# Reshaping a minibinder against thioredoxin, one replacement at a time

A tryptophan, set in a loop just ahead of the catalytic cysteines, was the most distinctive residue of the site studied here. The target was a thioredoxin from the Terrabacteria group, and the binder was a helical minibinder of 89 residues. All structures and binding effects described here were predicted by computer, not measured in a laboratory.

Target sequence: MVPVTDAELAAALDTGHLVLLDLWAPWCAPCRQVAPVLVSLANRYAGRVKVVKVDVDQNPRTATQFDARSIPTLVLLHRGTTVRTIVGAQPEPVLAGAIDAALASAH

Starting binder sequence: MFERILEFAEELKRRMARAMAGLRSPDGLMFKRAVNQHFRELEEAARRRDRERAEFYVAALQRAVVTFGDPEVNKVADFVEEFLRFVQA

Computed backbone of the complex, before any changes:
């Protein structure tokens, strides 16, 4: 799971892989609770899904671009286009299901 | 506009200070530090007449209020939303 800044976002999204973007902040307890799930998913989908995180307090352009009104907000992207937005901490099976659906659509 | 931003910020700061007064947990203390830093940056942006940066920190304060989930902090939600609309207008 790779931390990414506003300056790095375009390059991070410029990939053939599905991207799972975690919008978070250090003071957000649910964000910290979901972090081990995201680490697990990054390992489970290595080579197929790229998992990145952006601190919304330090990265205003990304926070505005994805309209992160609350956090955690998880965004699935393919080739820079949002496929799905998931608001709030979710259990691993829910996130894995969303990833699987997105991978099936991307072929 | 920036004089009005500073007036809004001063009132929001007073409301947030009252709302955060009872926060004692590690998460609450971390939240207080983040909020206080956002206010410092907002005030600096307004003094430099940097509208884009001021807007960012008002939005960051709104996100913090909405996300934290404390009943007293939630009472500030309407005022910070009004402030954000003013800056974005």
């Amino acid at each position: 799971m790779v931390p990414v800044t506003d300056a790095e976002l375009a390059a991070a999204l410029d990939t053939g892989h599905l991207v799972l973007l975690d919008l978070w902040a250090p003071w957000c307890a649910p964000c910290r609770q979901v972090a081990p799930v995201l680490v697990s998913l990054a390992n489970r989908y290595a080579g197929r899904v790229k998992v990145v995180k952006v601190d919304v307090d330090q990265n205003p352009r990304t926070a505005t671009q994805f309209d992160a009104r609350s956090i955690p907000t998880l965004v699935l992207l393919h080739r820079g286009t949002t496929v799905r937005t998931i608001v709030g901490a979710q259990p691993e099976p829910v996130l894995a299901g969303a990833i699987d659906a997105a991978l099936a659509s991307a072929h | 506009m920036f004089e009005r931003i500073l007036e809004f910020a001063e009132e929001l700061k007073r409301r947030m200070a009252r709302a955060m007064a009872g926060l004692r947990s590690p998460d609450g203390l971390m939240f207080k530090r983040a909020v206080n830093q956002h206010f410092r940056e907002l005030e600096e942006a307004a003094r430099r007449r940097d509208r884009e940066r001021a807007e960012f920190y008002v939005a960051a304060l709104q996100r913090a209020v909405v996300t934290f989930g404390d009943p007293e902090v939630n009472k500030v939600a309407d005022f910070v939303e009004e402030f954000l609309r003013f800056v974005q207008a």

At the start, M30, F31 and A34 on the binder's second helix and A64 and T67 on its third gathered around the tryptophan, target W27. Binder D27 formed a salt bridge with target R32, binder H38 hydrogen-bonded to target D57, and binder F56 lay against target D57 and P60. Binder R63 and T67 both made hydrogen bonds to the target's backbone.

Each trial made one replacement in the parent, meaning the best design up to that point.

## Trial 1: R63P

The predicted outcome of R63P for engagement of the target was a large loss. On the binder's third helix, arginine had rested against target V56 and A68 and hydrogen-bonded to their backbones. With proline, no reliable bound arrangement emerged. Proline cannot donate those bonds and tends to distort a helix, so it may have disturbed neighboring contacts too. The starting design remained the parent.

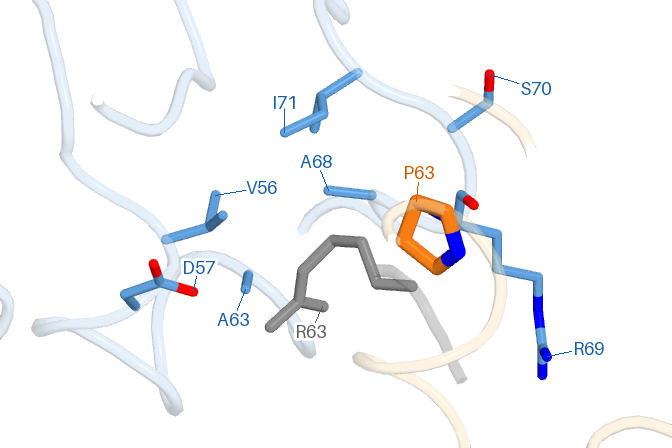
R63P, with the old side chain in gray, the new one in orange and target residues, including V56, A68 and I71, in blue. Each close-up shows one of several predicted models, with close polar atoms joined by dashes; the text counts only contacts that most of the models share.

## Trial 2: T67S

Put simply, T67S was predicted to make this binder stick to the target much more tightly. Threonine, on the third helix, had touched target W27 and I71 and hydrogen-bonded to the I71 backbone. Serine kept that bond and the W27 contact but no longer packed against I71. Elsewhere, binder F56 gained contact with target T64, and binder R63 with target I71. Shedding a methyl group while keeping the hydroxyl may have let the helix settle more comfortably. This design became the parent.

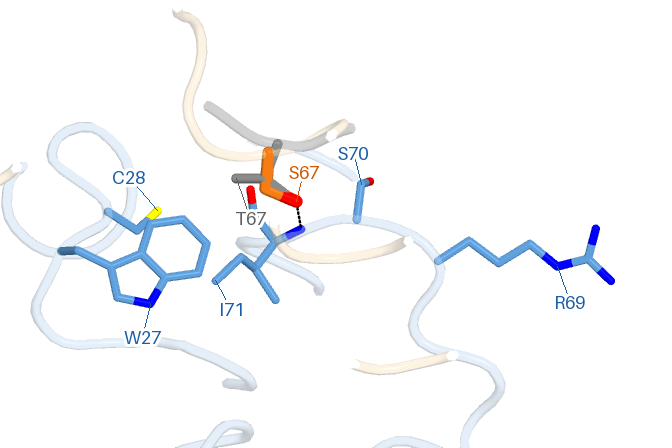
T67S beside target W27, S70 and I71.

## Trial 3: F8R

The binder carrying F8R roughly matched the parent in predicted binding. Position 8 lay on the first helix, where neither phenylalanine nor arginine made lasting contact with the target, which probably explains why so drastic a chemical change mattered so little. The replacement was not kept.

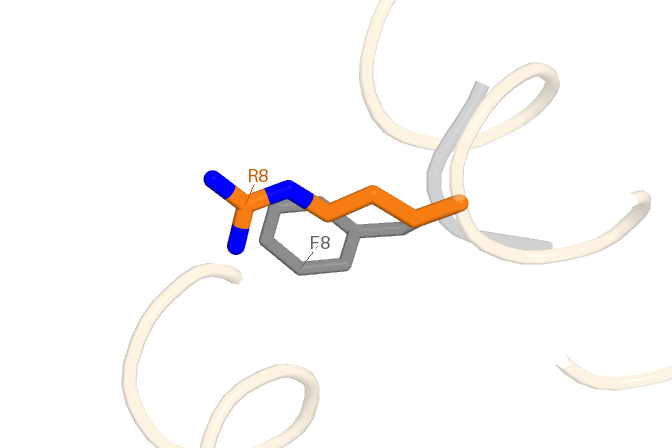
F8R, with no target residue near enough to be drawn.

## Trial 4: S67K

S67K made predicted binding much weaker. Serine had sat against target W27 while bonding to the backbone of target I71, whereas the lysine variant could not be placed with confidence. A long, charged side chain was probably hard to accommodate so near the target's main chain. Serine stayed.

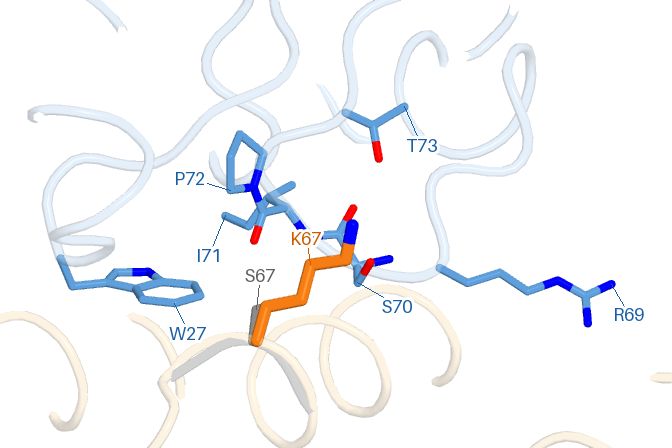
S67K laid onto the parent's pose, near target W27, I71, P72 and T73.

## Trial 5: S67R

Against the target, the S67R form was predicted to perform far worse than the parent. No convincing complex formed to replace serine's contacts with target W27 and I71. Arginine offers several hydrogen-bond donors, but at the end of a long side chain, presumably too far out to stand in for the hydroxyl. The parent was unchanged.

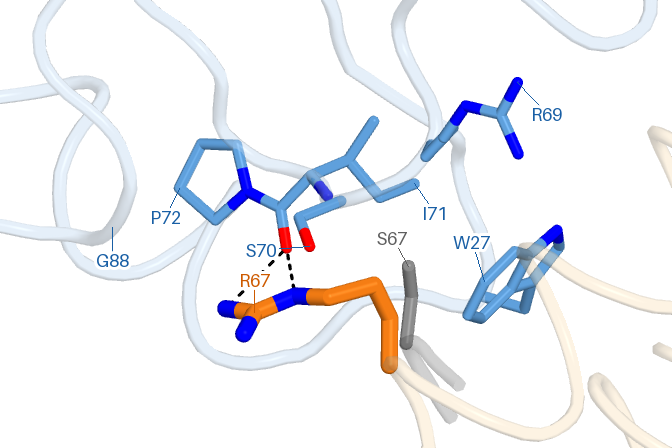
S67R with target W27, I71, P72 and G88.

## Trial 6: Q37R

For engagement of the target, the computed outcome of Q37R was essentially no change. Glutamine, on the second helix, had no consistent partner on the target, and arginine only grazed target D57 and Q58. A positive charge near an aspartate can look attractive, but no salt bridge appeared. The replacement was set aside.

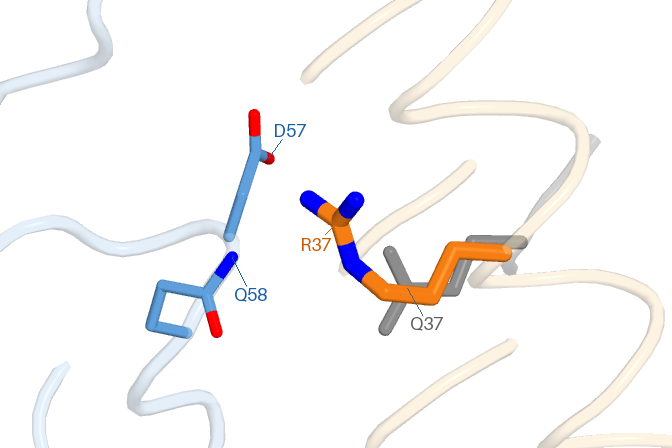
Q37R near target D57 and Q58.

## Trial 7: S67V

In short, S67V made the modelled binder hold the target much less tightly. Valine nestled against target W27, C28 and I71, but serine's hydrogen bond to the I71 backbone was gone, and binder V66 lost its contact with target S70. Valine resembles threonine in shape but has no hydroxyl, so the result suggested that nonpolar packing could not make up for that bond. Serine was retained.

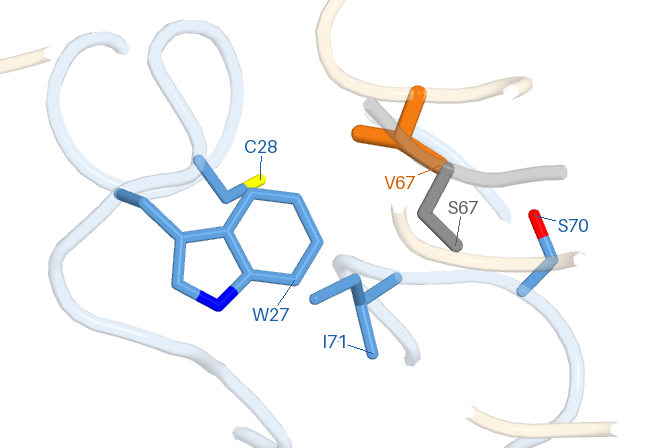
S67V among target W27, C28, S70 and I71.

## Trial 8: A64Y

Carrying A64Y, the binder fell far short of the parent in predicted binding. Alanine's methyl group, on the third helix, had lain against target W27, and the tyrosine variant found no dependable position on the target. Although aromatic rings often pair well with tryptophan, this spot may have lacked room for a broad, rigid ring. Alanine stayed.

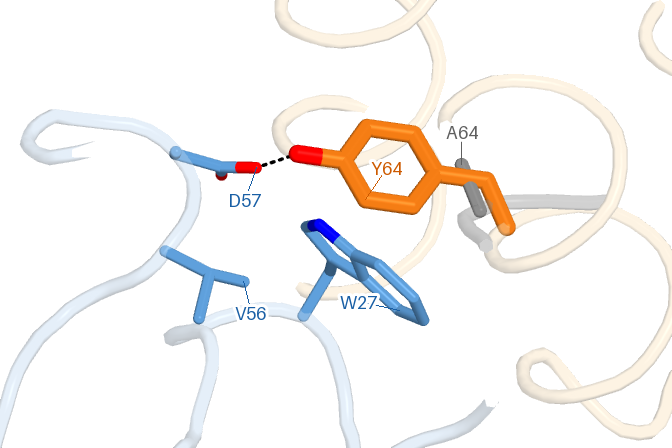
A64Y beside target W27, V56 and D57.

## Trial 9: R63W

R63W made computed binding far weaker. In the parent, arginine lay along target V56, A68, R69, S70 and I71 and hydrogen-bonded to the A68 backbone. With tryptophan, the binder's placement became uncertain. Its stiff double ring probably could not follow a surface to which a flexible chain had adapted. The replacement was dropped.

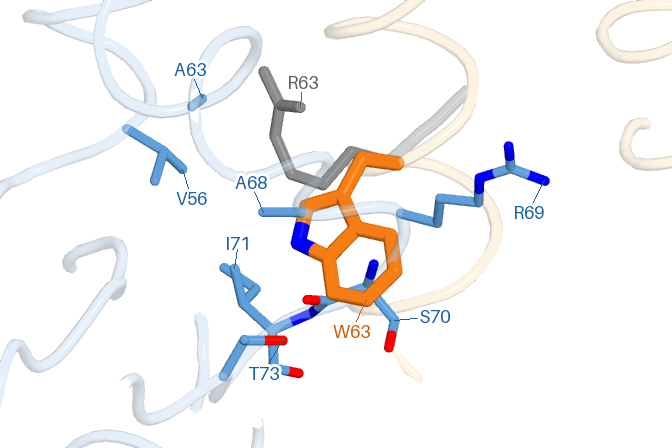
R63W laid onto the parent's pose, with target V56, A68, R69, S70 and I71.

## Trial 10: R63L

Against the target, the R63L form performed better than the parent in the predictions. Leucine gave up arginine's hydrogen bond to the backbone of target A68 yet still touched target V56, A68, R69, S70 and I71. Binder S67 also gained packing against target I71. The position therefore seemed to depend more on well-fitted hydrocarbon than on charge or hydrogen bonding. This design, carrying T67S and R63L, became the parent.

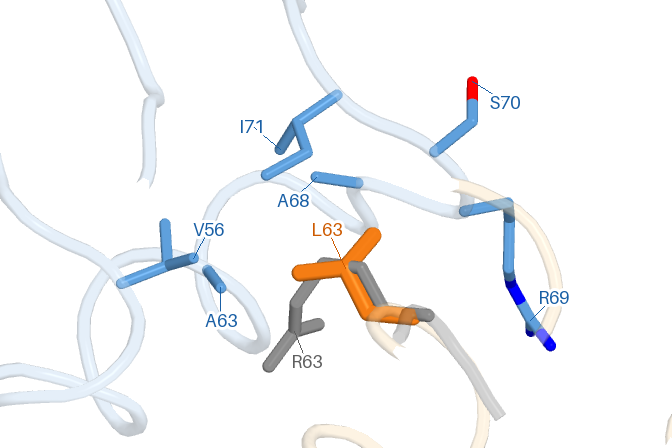
R63L among target V56, A68, R69, S70 and I71.

## Trial 11: Q88E

The predicted result of Q88E was no real change in engagement of the target. Position 88 sat on the fourth helix, near the binder's end, and neither glutamine nor glutamate held a stable contact with the target. The added negative charge apparently found no partner, and it was not carried forward.

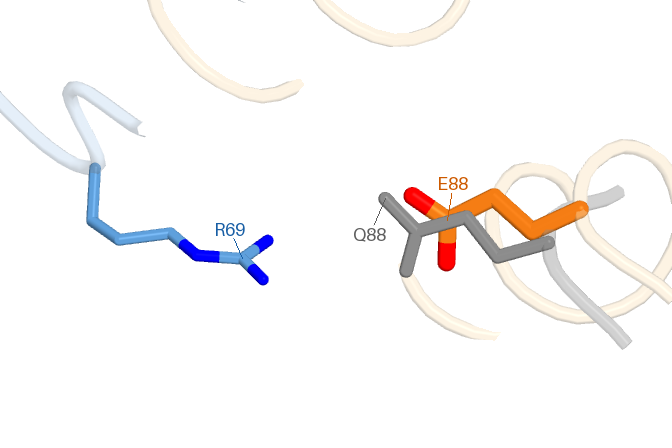
Q88E with target R69.

## Trial 12: V66M

Put simply, V66M left the binder predicted to stick about as well as before. Valine, on the third helix, had leaned on target S70, while methionine only brushed target R69 and S70. The longer side chain gained no firm contact, suggesting a tolerant position at the rim of the interface. The parent kept valine.

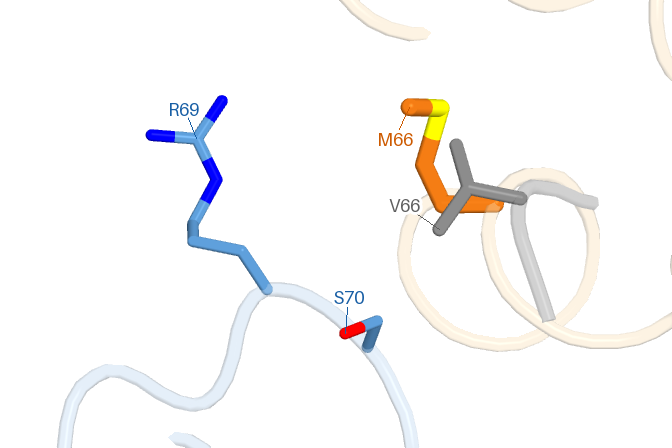
V66M next to target R69 and S70.

## Trial 13: S67D

The binder carrying S67D greatly underperformed the parent in computed binding. Serine had fitted against target W27 and I71 and bonded to the I71 backbone, but aspartate yielded no trustworthy complex. Although aspartate is short, its charge is costly to remove from water, and it normally cannot donate a hydrogen bond as a hydroxyl does. Either drawback could have contributed. Serine stayed.

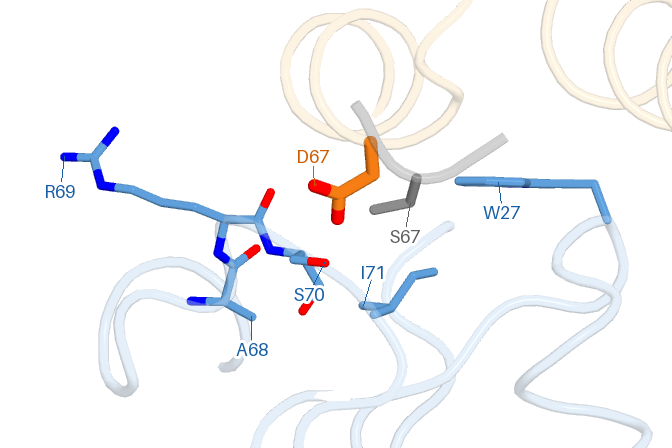
S67D near target W27, R69, S70 and I71.

## Trial 14: L63Q

L63Q weakened predicted binding sharply. Leucine had covered target V56 and the target loop from A68 to I71, whereas the glutamine variant had no well-defined way of binding. The two side chains are similar in size, which pointed to polarity as the likely problem: glutamine put an amide where leucine, and the stem of arginine, had offered hydrocarbon. Leucine was retained.

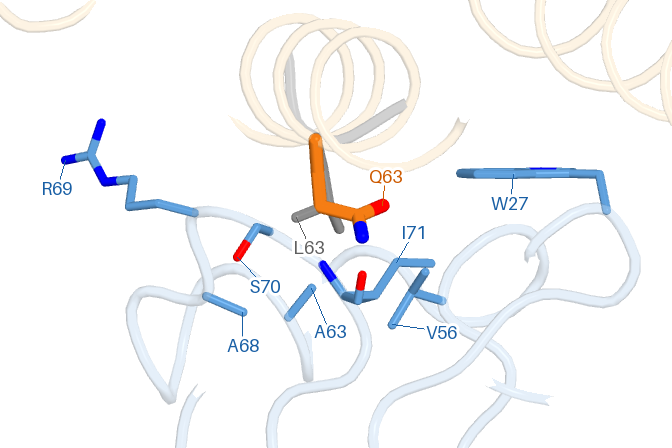
L63Q laid onto the parent's pose, near target V56, A68, R69, S70 and I71.

## Trial 15: D27E

Against the target, the D27E form was predicted to perform worse than the parent. Aspartate, on the second helix, had touched target W27 and formed a salt bridge with target R32. Glutamate preserved the bridge but lay against R32 instead of W27. With the charge unchanged, the extra methylene and the lost tryptophan contact were the plausible causes. Aspartate stayed.

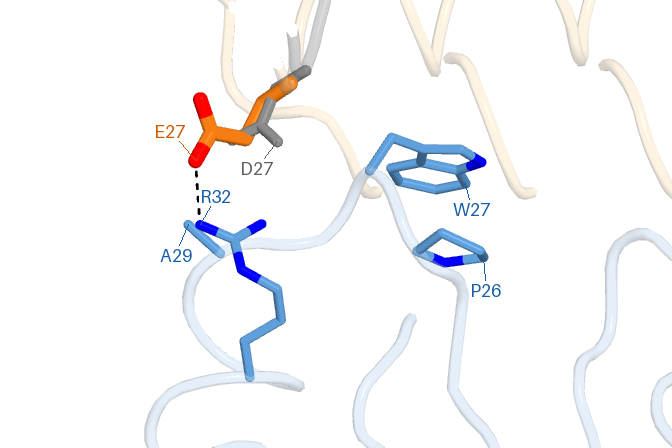
D27E with target P26, W27, A29 and R32.

## Trial 16: L63A

The modelled outcome of L63A for engagement of the target was a large loss. Where leucine had reached target V56, A68, R69, S70 and I71, alanine merely skimmed A68 and R69. Alanine suits helices well, so the likelier explanation was that a lone methyl group left this patch unfilled. The parent kept leucine.

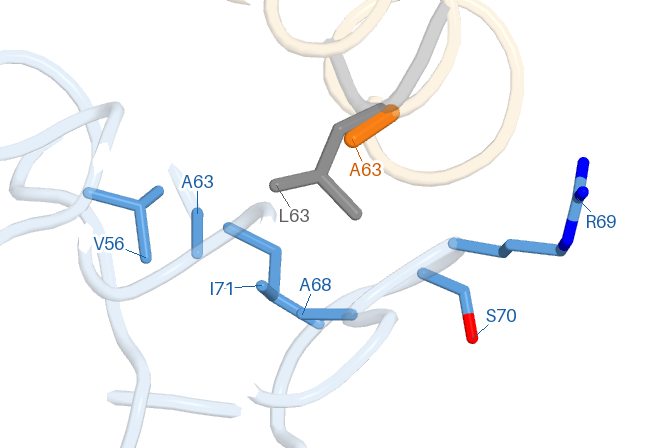
L63A with target V56, A68, R69, S70 and I71.

## Trial 17: F68E

In plain terms, F68E was predicted to make the binder stick far less tightly. Phenylalanine, on the third helix, had pressed against target W27, and the glutamate variant could not be reliably positioned. Exchanging an aromatic ring for a charge probably removed part of the nonpolar surface around the tryptophan, and might also have unsettled the binder's own fold. The replacement was discarded.

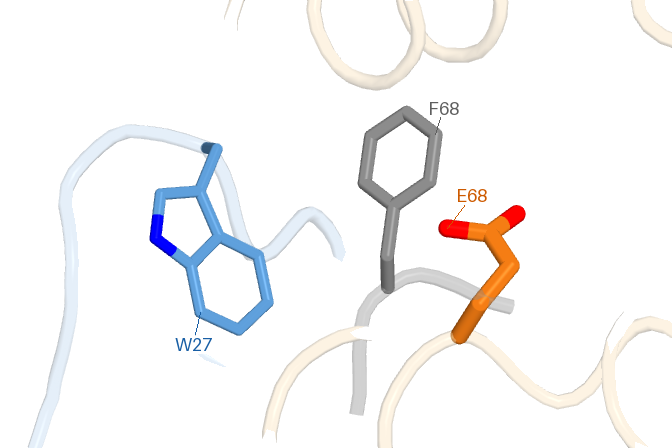
F68E beside target W27.

## Trial 18: F56L

The binder carrying F56L outperformed the parent in predicted binding. In the parent, this third-helix phenylalanine had rested on target R61 and T64, while leucine met target P60 and R61. The smaller nonpolar side chain may have fitted this helical stretch of the target better, though the exchange of contacts alone did not explain the gain. F56L joined T67S and R63L in the new parent.

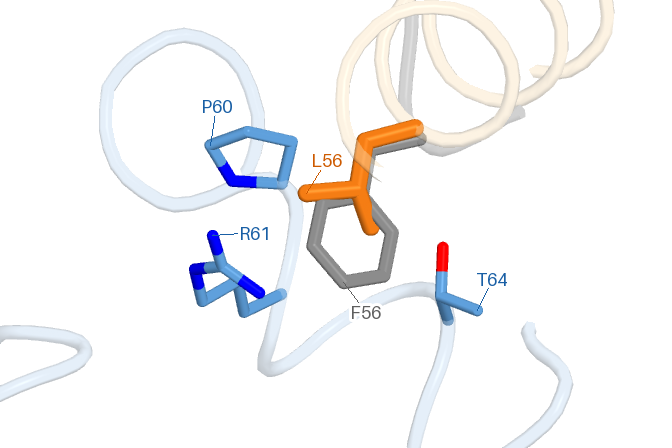
F56L near target P60, R61 and T64.

## Trial 19: A64Q

A64Q made no appreciable difference to predicted binding. Glutamine kept alanine's contact with target W27 and added a hydrogen bond to target D57, but binder H38 lost its own bond to that aspartate. One bond apparently just substituted for another. Unlike tyrosine, glutamine was tolerated here, perhaps because it is slender and flexible. The replacement was not adopted.

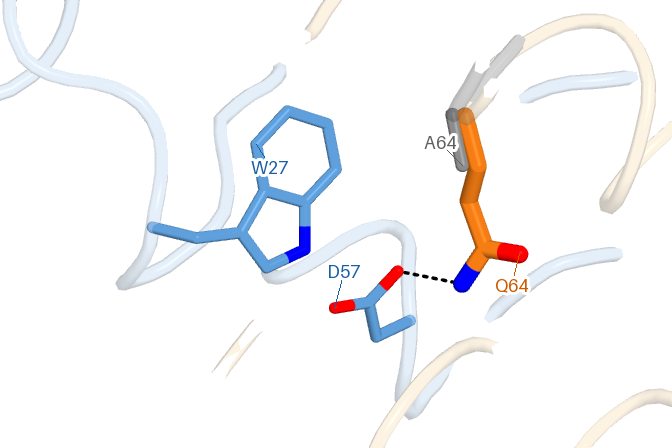
A64Q with target W27 and D57.

## The final design: T67S, R63L and F56L

The best design overall came from trial 18 and was predicted to bind far better than the starting design, with a confidently modelled interface. All three of its replacements lay on the third helix, and each made a side chain smaller.

Final binder sequence: MFERILEFAEELKRRMARAMAGLRSPDGLMFKRAVNQHFRELEEAARRRDRERAELYVAALQLAVVSFGDPEVNKVADFVEEFLRFVQA

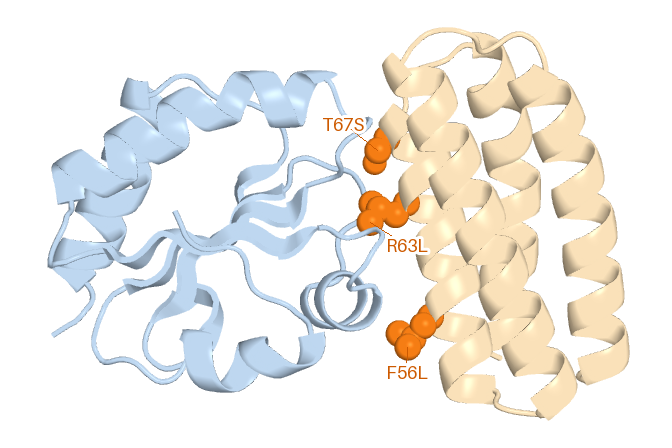
The whole final complex, with the target in pale blue, the binder in pale orange and the side chains from F56L, R63L and T67S as orange spheres.

## What this target wants from a binder

The predictions favored a binder that surrounded target W27 and fitted closely against target V56 and the loop from A68 to I71. Binder D27, M30, F31, A64, S67 and F68 enclosed the tryptophan. At binder position 67, they favored a small hydroxyl side chain bonded to the backbone of target I71, with serine well ahead of threonine. At binder position 63, they favored a medium-sized nonpolar side chain, with leucine ahead of arginine.

Around that center, leucine was preferred to phenylalanine at binder position 56, and aspartate to glutamate at binder position 27, opposite target R32. The final model also had a hydrogen bond from binder H38 to target D57 and a salt bridge from binder E52 to target R61, though neither binder residue was varied. The replacements tried at binder positions 8, 37, 66 and 88 made little predicted difference.

On the binder, the predictions argued against charge or loss of the hydroxyl at position 67, against proline, tryptophan, glutamine or alanine at 63, against a bulky ring at 64, and against trading the aromatic ring at 68 for an acid.